# Shaping a minibinder for a grass Rx N-terminal domain

The target is an Rx N-terminal domain-containing protein from the grass family, Poaceae. Its binding site is a largely helical surface where hydrophobic side chains lie among charged ones.

Target sequence: MDQGMELRGCVCRIKSSALELLSMEEDLVTDLDDDLCDLVRRDLQLKATFLYIDLSRVIAHNECEERREEITLLANDFFYFMDELGDAVASRSVSVVKVCYGNTARALRKVVAAIAPAAAA

Starting binder, 67 residues: SKEVNMTKEEREVMEEAERVAKEGDLEEIIKTVRKLFKMLQQSTDPEARRLIIEAARQLIELGLSKL

The predicted pose of the binder on its target:
Amino acid sequence: MDQGMELRGCVCRIKSSALELLSMEEDLVTDLDDDLCDLVRRDLQLKATFLYIDLSRVIAHNECEERREEITLLANDFFYFMDELGDAVASRSVSVVKVCYGNTARALRKVVAAIAPAAAA
Amino acid sequence: SKEVNMTKEEREVMEEAERVAKEGDLEEIIKTVRKLFKMLQQSTDPEARRLIIEAARQLIELGLSKL
């Protein structure tokens, strides 16, 4: 496969990971004991890092400076909220988790729309 | 001895998790962890839940070690 197919692979993985994150709210607010809470937080870290790697590649391969800046700002906003979400899960506050998840989900949808507008639906 | 109640589908995911732990790439790890969490949402048998959590923990730690 060539470079164009590799970049499409990154976009596809980002969309797939986004769908997983957008369906996770119940996993984050269900009764979590200490071990499961730790596990969920580590899973969030894994997903965030995996997305960071693929997003960095999508950004680096975009030749339009304005487009690179836009995607970077949206990605930074998303990662900020992912960090806040991890802290919220650790707090065990359902209301804080729901707020942080909503912010994370909204930010993630903006990232997905920016990298693949035709598939945003 | 304790019984572990798993459906055929759940057992297949647990077998997939074992394979992915041995030879899976990062993408397979992430997808399999999602399957394990979905199973956990529906699992009520305490021993089954413990096995699912352990499998997910192993895969998550493996994934983080590859990064």

The binder docks through its second and third helices, covering the target's Leu36, Leu39, Leu46 and Phe50. Every structure and outcome here is a computer prediction, with no laboratory measurement behind it. Each mutant is compared with the baseline, the best design so far. Residues belong to the binder unless identified as the target's.

## 1. What does I30L + R49Y do across helices 2 and 3?

The mutant comes out far behind in the prediction. Leu30 rests on the target's Leu46 and Phe50, as isoleucine does. Tyr49 hydrogen-bonds to target Asp33, whereas arginine has no consistent partner. These contacts do not explain the loss.

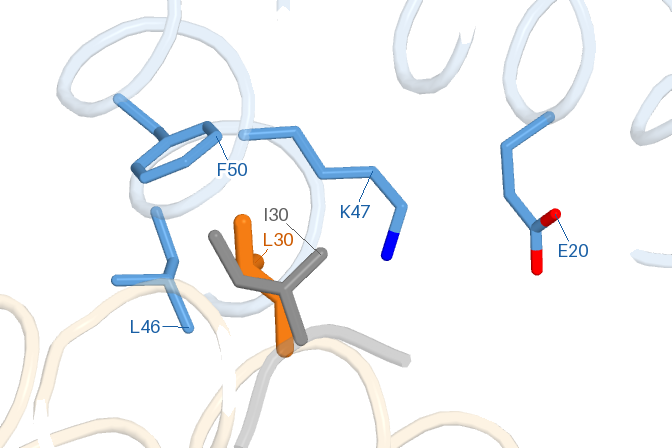
I30L beside target Glu20, Leu46, Lys47 and Phe50, with the old side chain gray, the new one orange and the target's residues blue. In every panel, a dashed line is a polar contact in that particular model; the text goes by what most predictions agree on, which may be fewer bonds.

## 2. How does E27Q + L64F fare on the same two helices?

It comes out ahead and becomes the baseline. Gln27 stays against target Arg13, trading contact with target Phe50 for a hydrogen bond to target Ser16. Phe64 lays a broader side chain on the target's Arg42, Gln45 and Leu46. Lys38 and Arg49 gain salt bridges to target Asp27 and Asp33, respectively. Either replacement could be responsible.

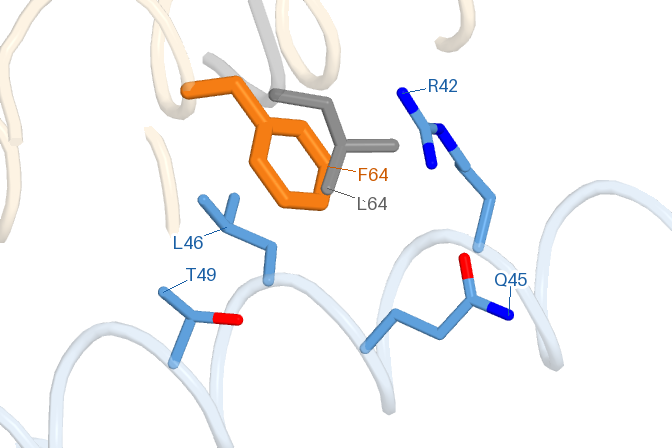
L64F with target Arg42, Gln45, Leu46 and Thr49.

## 3. What about I60V + L67R, in helix 3 and the tail?

The prediction is about level, so the baseline stays. Val60 keeps the target's Arg42 and Asp43 and adds Leu46. Arg67 keeps the target's Thr49 and Phe50 but lets go of Leu46 and Ile53. Both changes may be mild, or they may cancel.

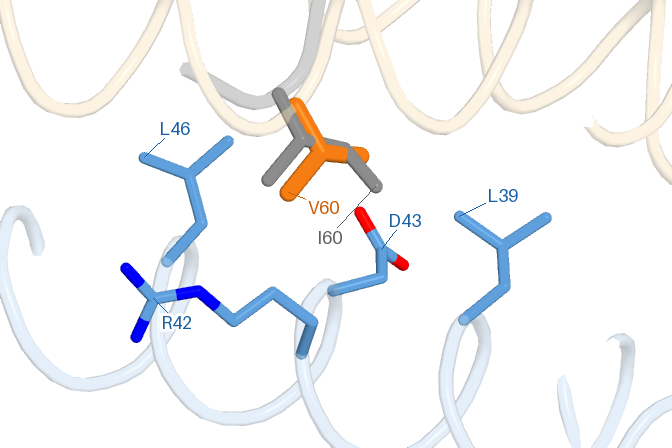
I60V with target Leu39, Arg42, Asp43 and Leu46.

## 4. How does helix 2 respond to F37D?

This mutant falls far behind in the prediction. Phe37 covers the target's Leu36, Leu39, Val40 and Asp43. Aspartate gives up that packing and puts a negative charge near target Asp43, which probably repels it.

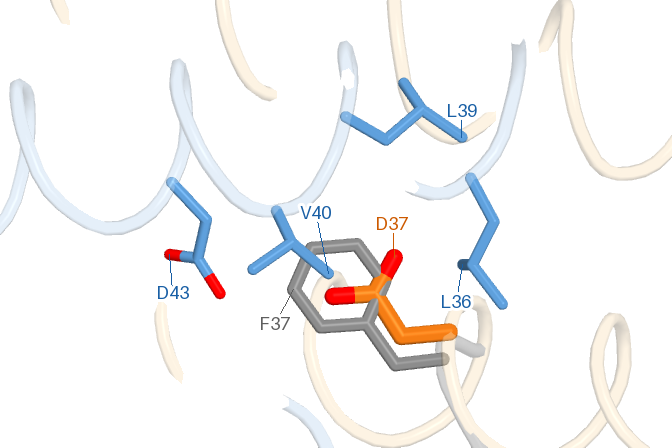
F37D with target Leu36, Leu39, Val40 and Asp43.

## 5. What follows from K38R + Q41K, a helical turn apart?

The pair comes out ahead and is carried forward. Gln41 offers a hydrogen bond to target Asp27. Lys41 bonds to the target's Thr30 and the backbone of its Glu26 and Asp27, while lying against its Leu36. Arg38 only grazes target Asp27, where lysine forms a salt bridge. Lys41 thus looks the likelier contributor, though neither is tested alone.

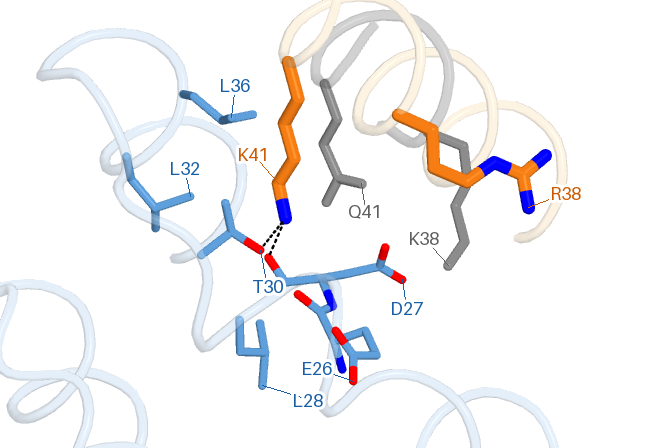
Q41K and K38R with target Glu26, Asp27, Thr30 and Leu36.

## 6. What do two threonines, F37T + R38T, do to helix 2?

They finish about level in the prediction and are not kept. Thr37 retains only target Leu36, Thr38 brushes target Asp27 as arginine does, and Val33 now packs against target Asp43. The ring at 37 appears dispensable here, suggesting that charge was much of the trouble with aspartate.

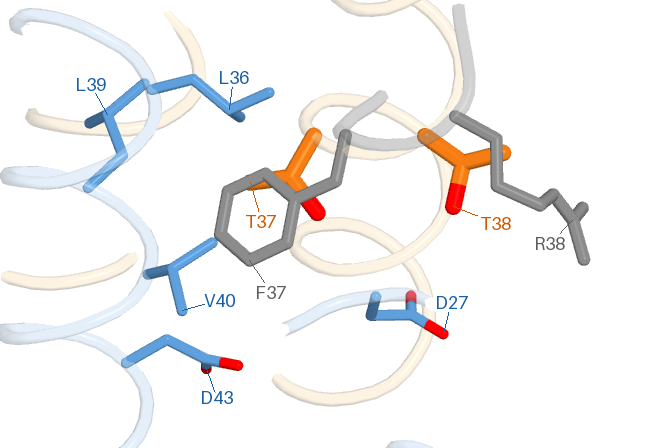
F37T and R38T with target Asp27, Leu36, Leu39, Val40 and Asp43.

## 7. Where does A56M + I60N, in helix 3, leave the design?

It lands far behind in the prediction. Met56 touches target Leu39 just as alanine does. Of the target's Leu39, Arg42 and Asp43, which Ile60 covers, Asn60 keeps only Arg42, and Phe37 loses contacts too. A polar amide probably suits this packed spot poorly, though methionine's bulk may also matter.

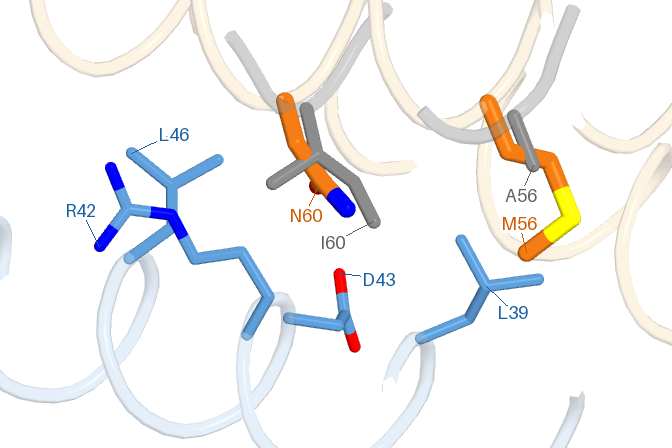
I60N and A56M with target Leu39, Arg42, Asp43 and Leu46.

## 8. What happens with the helix 3 neighbors A56Q + R57E?

The prediction puts them far behind, and the binder docks differently. Both original residues lie by target Leu39, Arg57 only loosely. Now Glu57 pairs with target Arg8, and both new residues approach target Cys12. That salt bridge belongs to another pose, so it says little about the original site.

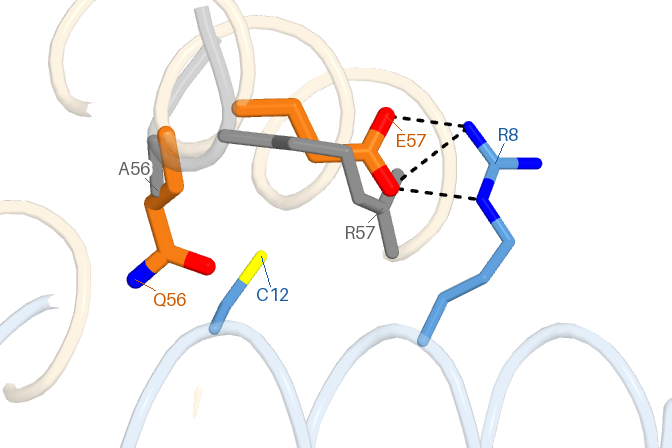
R57E and A56Q near target Arg8 and Cys12, with the old binder laid onto the new pose.

## 9. How do the added charges of V33E + I53K fare?

They come out behind. Glu33, in helix 2, pairs with target Lys47 but sits near the like-charged target Asp43, which valine barely reaches. Lys53, in helix 3, keeps isoleucine's contacts with the target's Asp35 and Leu39 and bridges to its Asp33. Repulsion, or the cost of burying charges, may outweigh both new bridges.

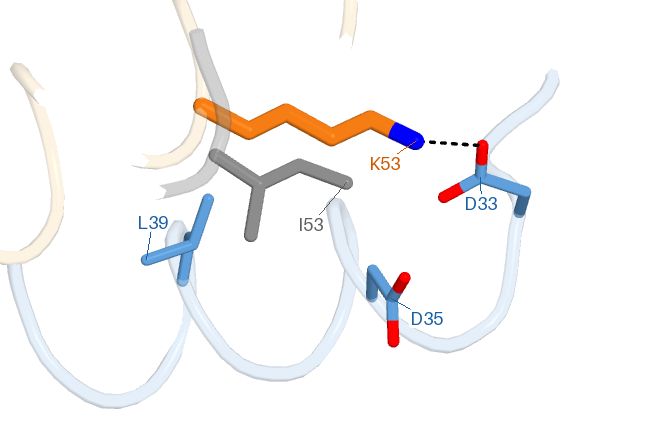
I53K with target Asp33, Asp35 and Leu39.

## 10. What comes of L26M + R49F, at opposite ends of the interface?

This mutant ends far behind in the prediction, in a different pose. Position 26 moves from target Phe50 to target Leu19. Position 49 swaps its salt bridge with target Asp33 for contact with target Met5. Losing that bridge could help unseat the binder, but the two effects cannot be separated.

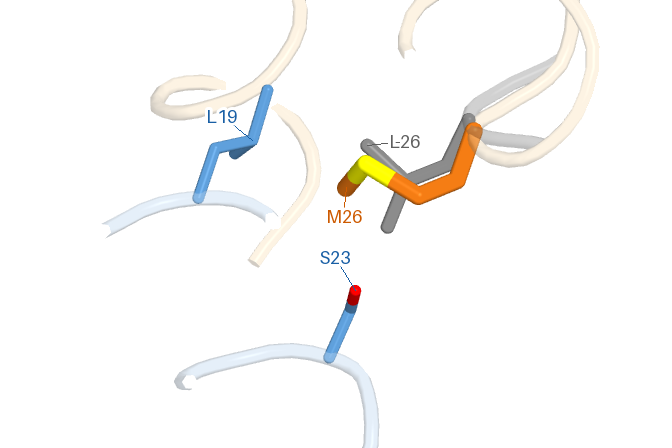
L26M near target Leu19 and Ser23, with the old binder laid onto the new pose.

## 11. And L26I alone, at the start of helix 2?

It draws about level in the prediction, and leucine stays. Both isomers rest against target Phe50, which seems to accept either branching pattern.

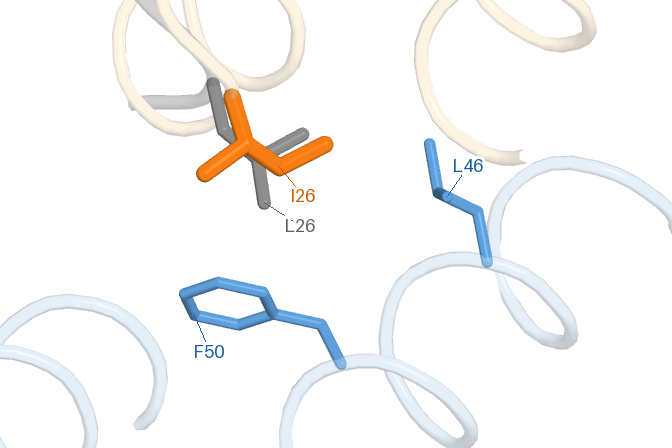
L26I with target Leu46 and Phe50.

## 12. What does K41Y + L67V do to helix 2 and the tail?

It slips behind in the prediction. Tyr41 leans on target Thr30 but makes none of lysine's hydrogen bonds, and the shorter Val67 no longer reaches target Leu46. The lost bonds are a plausible cause, although valine may contribute.

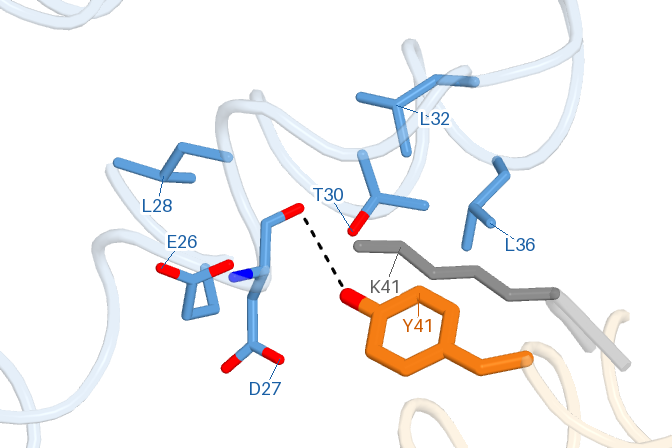
K41Y with target Glu26, Asp27, Thr30 and Leu36.

## 13. How does the tail replacement fare in R49N + L67V?

This combination comes out far behind. Asn49, short and neutral, loses the bridge to target Asp33, while Val67 keeps only target Thr49. Every mutant lacking Arg49 trails badly, but each carries a second replacement, and the first trailed before that bridge existed.

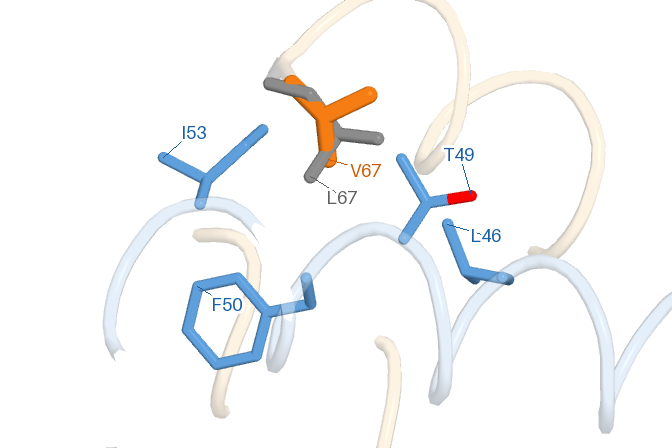
L67V with target Leu46, Thr49, Phe50 and Ile53.

## 14. What is the effect of R34S + F64N, which shrinks a residue on each helix?

The mutant is behind in the prediction. Arg34 bridges the target's Glu20 and Asp27 and hydrogen-bonds to its Ser23. Ser34 offers only hydrogen bonds, to the target's Glu20 and Lys47. Asn64 hardly reaches target Leu46, which phenylalanine covers. Either loss could account for the drop.

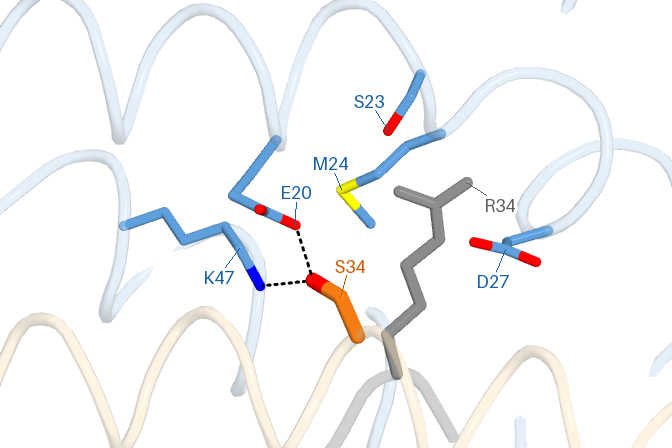
R34S with target Glu20, Ser23, Met24, Asp27 and Lys47.

## 15. What does L26F + I60V bring to helices 2 and 3?

It also comes out behind. Both residues keep their target partners and add target Leu46, so the contacts give no clear reason. Val60 appeared earlier in a level mutant, which casts some suspicion on the bulkier Phe26.

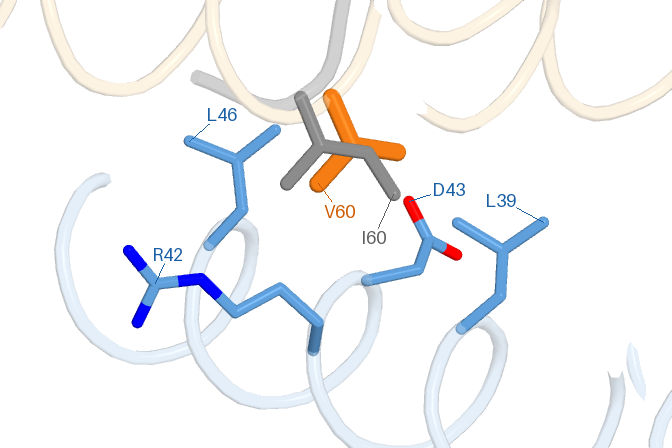
I60V with target Leu39, Arg42, Asp43 and Leu46.

## 16. What does a ring do in helix 2, with I30Y?

The prediction puts it ahead, making it the new baseline. Ile30 by now touches only target Glu20, while Tyr30 spans the target's Ser17, Glu20, Leu46 and Lys47. Arg34 also gains contact with target Met24. A large ring with a polar tip seems suited to this mixed surface, and here one replacement earns the credit.

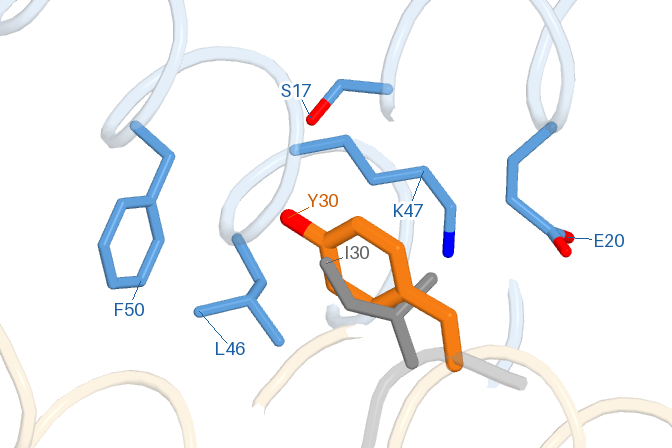
I30Y with target Ser17, Glu20, Leu46, Lys47 and Phe50.

## 17. What happens when Y30I + F64L restores two starting residues?

The design drops far behind in the prediction. Ile30 gains target Phe50 but loses target Ser17, and Leu64 loses target Arg42. Much of the contact pattern survives, suggesting that the rings fill these spots better than branched chains do.

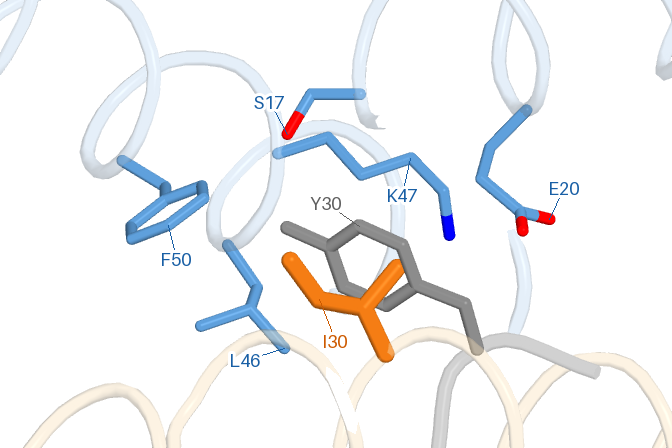
Y30I with target Ser17, Glu20, Leu46, Lys47 and Phe50.

## 18. What does F64V do by itself in helix 3?

It comes out far behind. Valine keeps target Leu46 but loses the target's Arg42 and Gln45, and Leu67 parts from target Ile53. This isolates position 64, where phenylalanine's reach appears to matter.

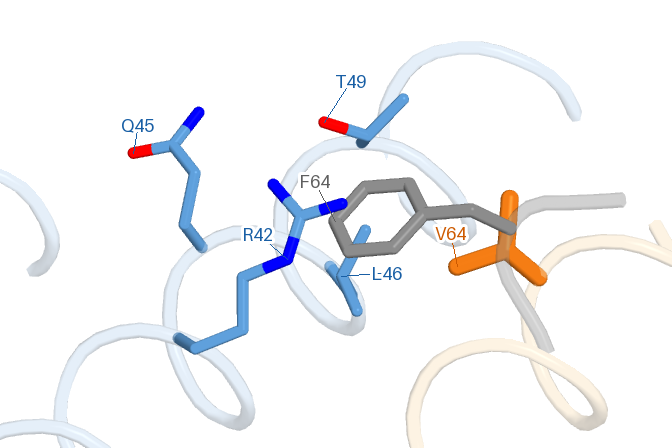
F64V with target Arg42, Gln45, Leu46 and Thr49.

## The resulting design

The best design is the baseline from mutant 16, carrying E27Q + I30Y + K38R + Q41K + L64F. It comes out far ahead of the start, with a confidently predicted interface.

Final sequence: SKEVNMTKEEREVMEEAERVAKEGDLQEIYKTVRKLFRMLKQSTDPEARRLIIEAARQLIELGFSKL

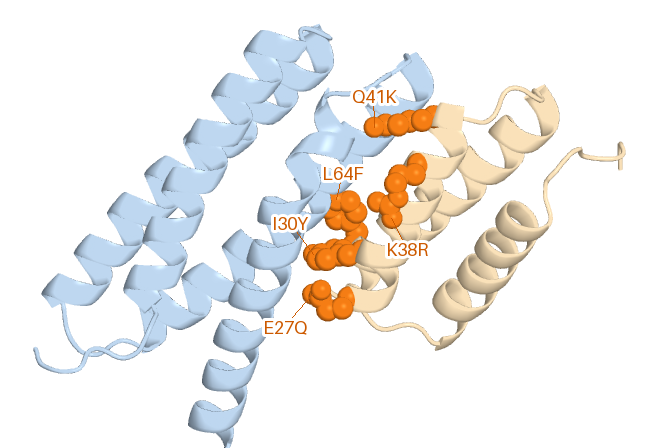
The whole final complex, with the target pale blue, the binder pale orange and side chains that differ from the start as orange spheres.

## What this target wants from a binder

The predictions favor aromatic rings on either side of target Leu46: Tyr30, reaching toward the target's Ser17, Glu20 and Lys47, and Phe64, lying over its Arg42 and Gln45. Both have support from single replacements.

They also favor long, positive side chains along the target's acidic edge, though this evidence comes from paired replacements. Arg34 meets the target's Glu20 and Asp27, Lys41 bonds to the backbone around its Asp27 and Thr30, and Arg49 pairs with its Asp33.

Nonpolar residues complete the modelled interface: leucine or isoleucine at 26 against target Phe50, Phe37, Ile53, Ala56 and Ile60 around target Leu39, and Leu67 by target Thr49. Positions 37, 38 and 67 show some tolerance.

The predictions argue against acidic side chains near target Asp43, a small residue at 64 and, less certainly, polar replacements at 56 and 60. Extra contacts or salt bridges alone do not ensure better predicted binding.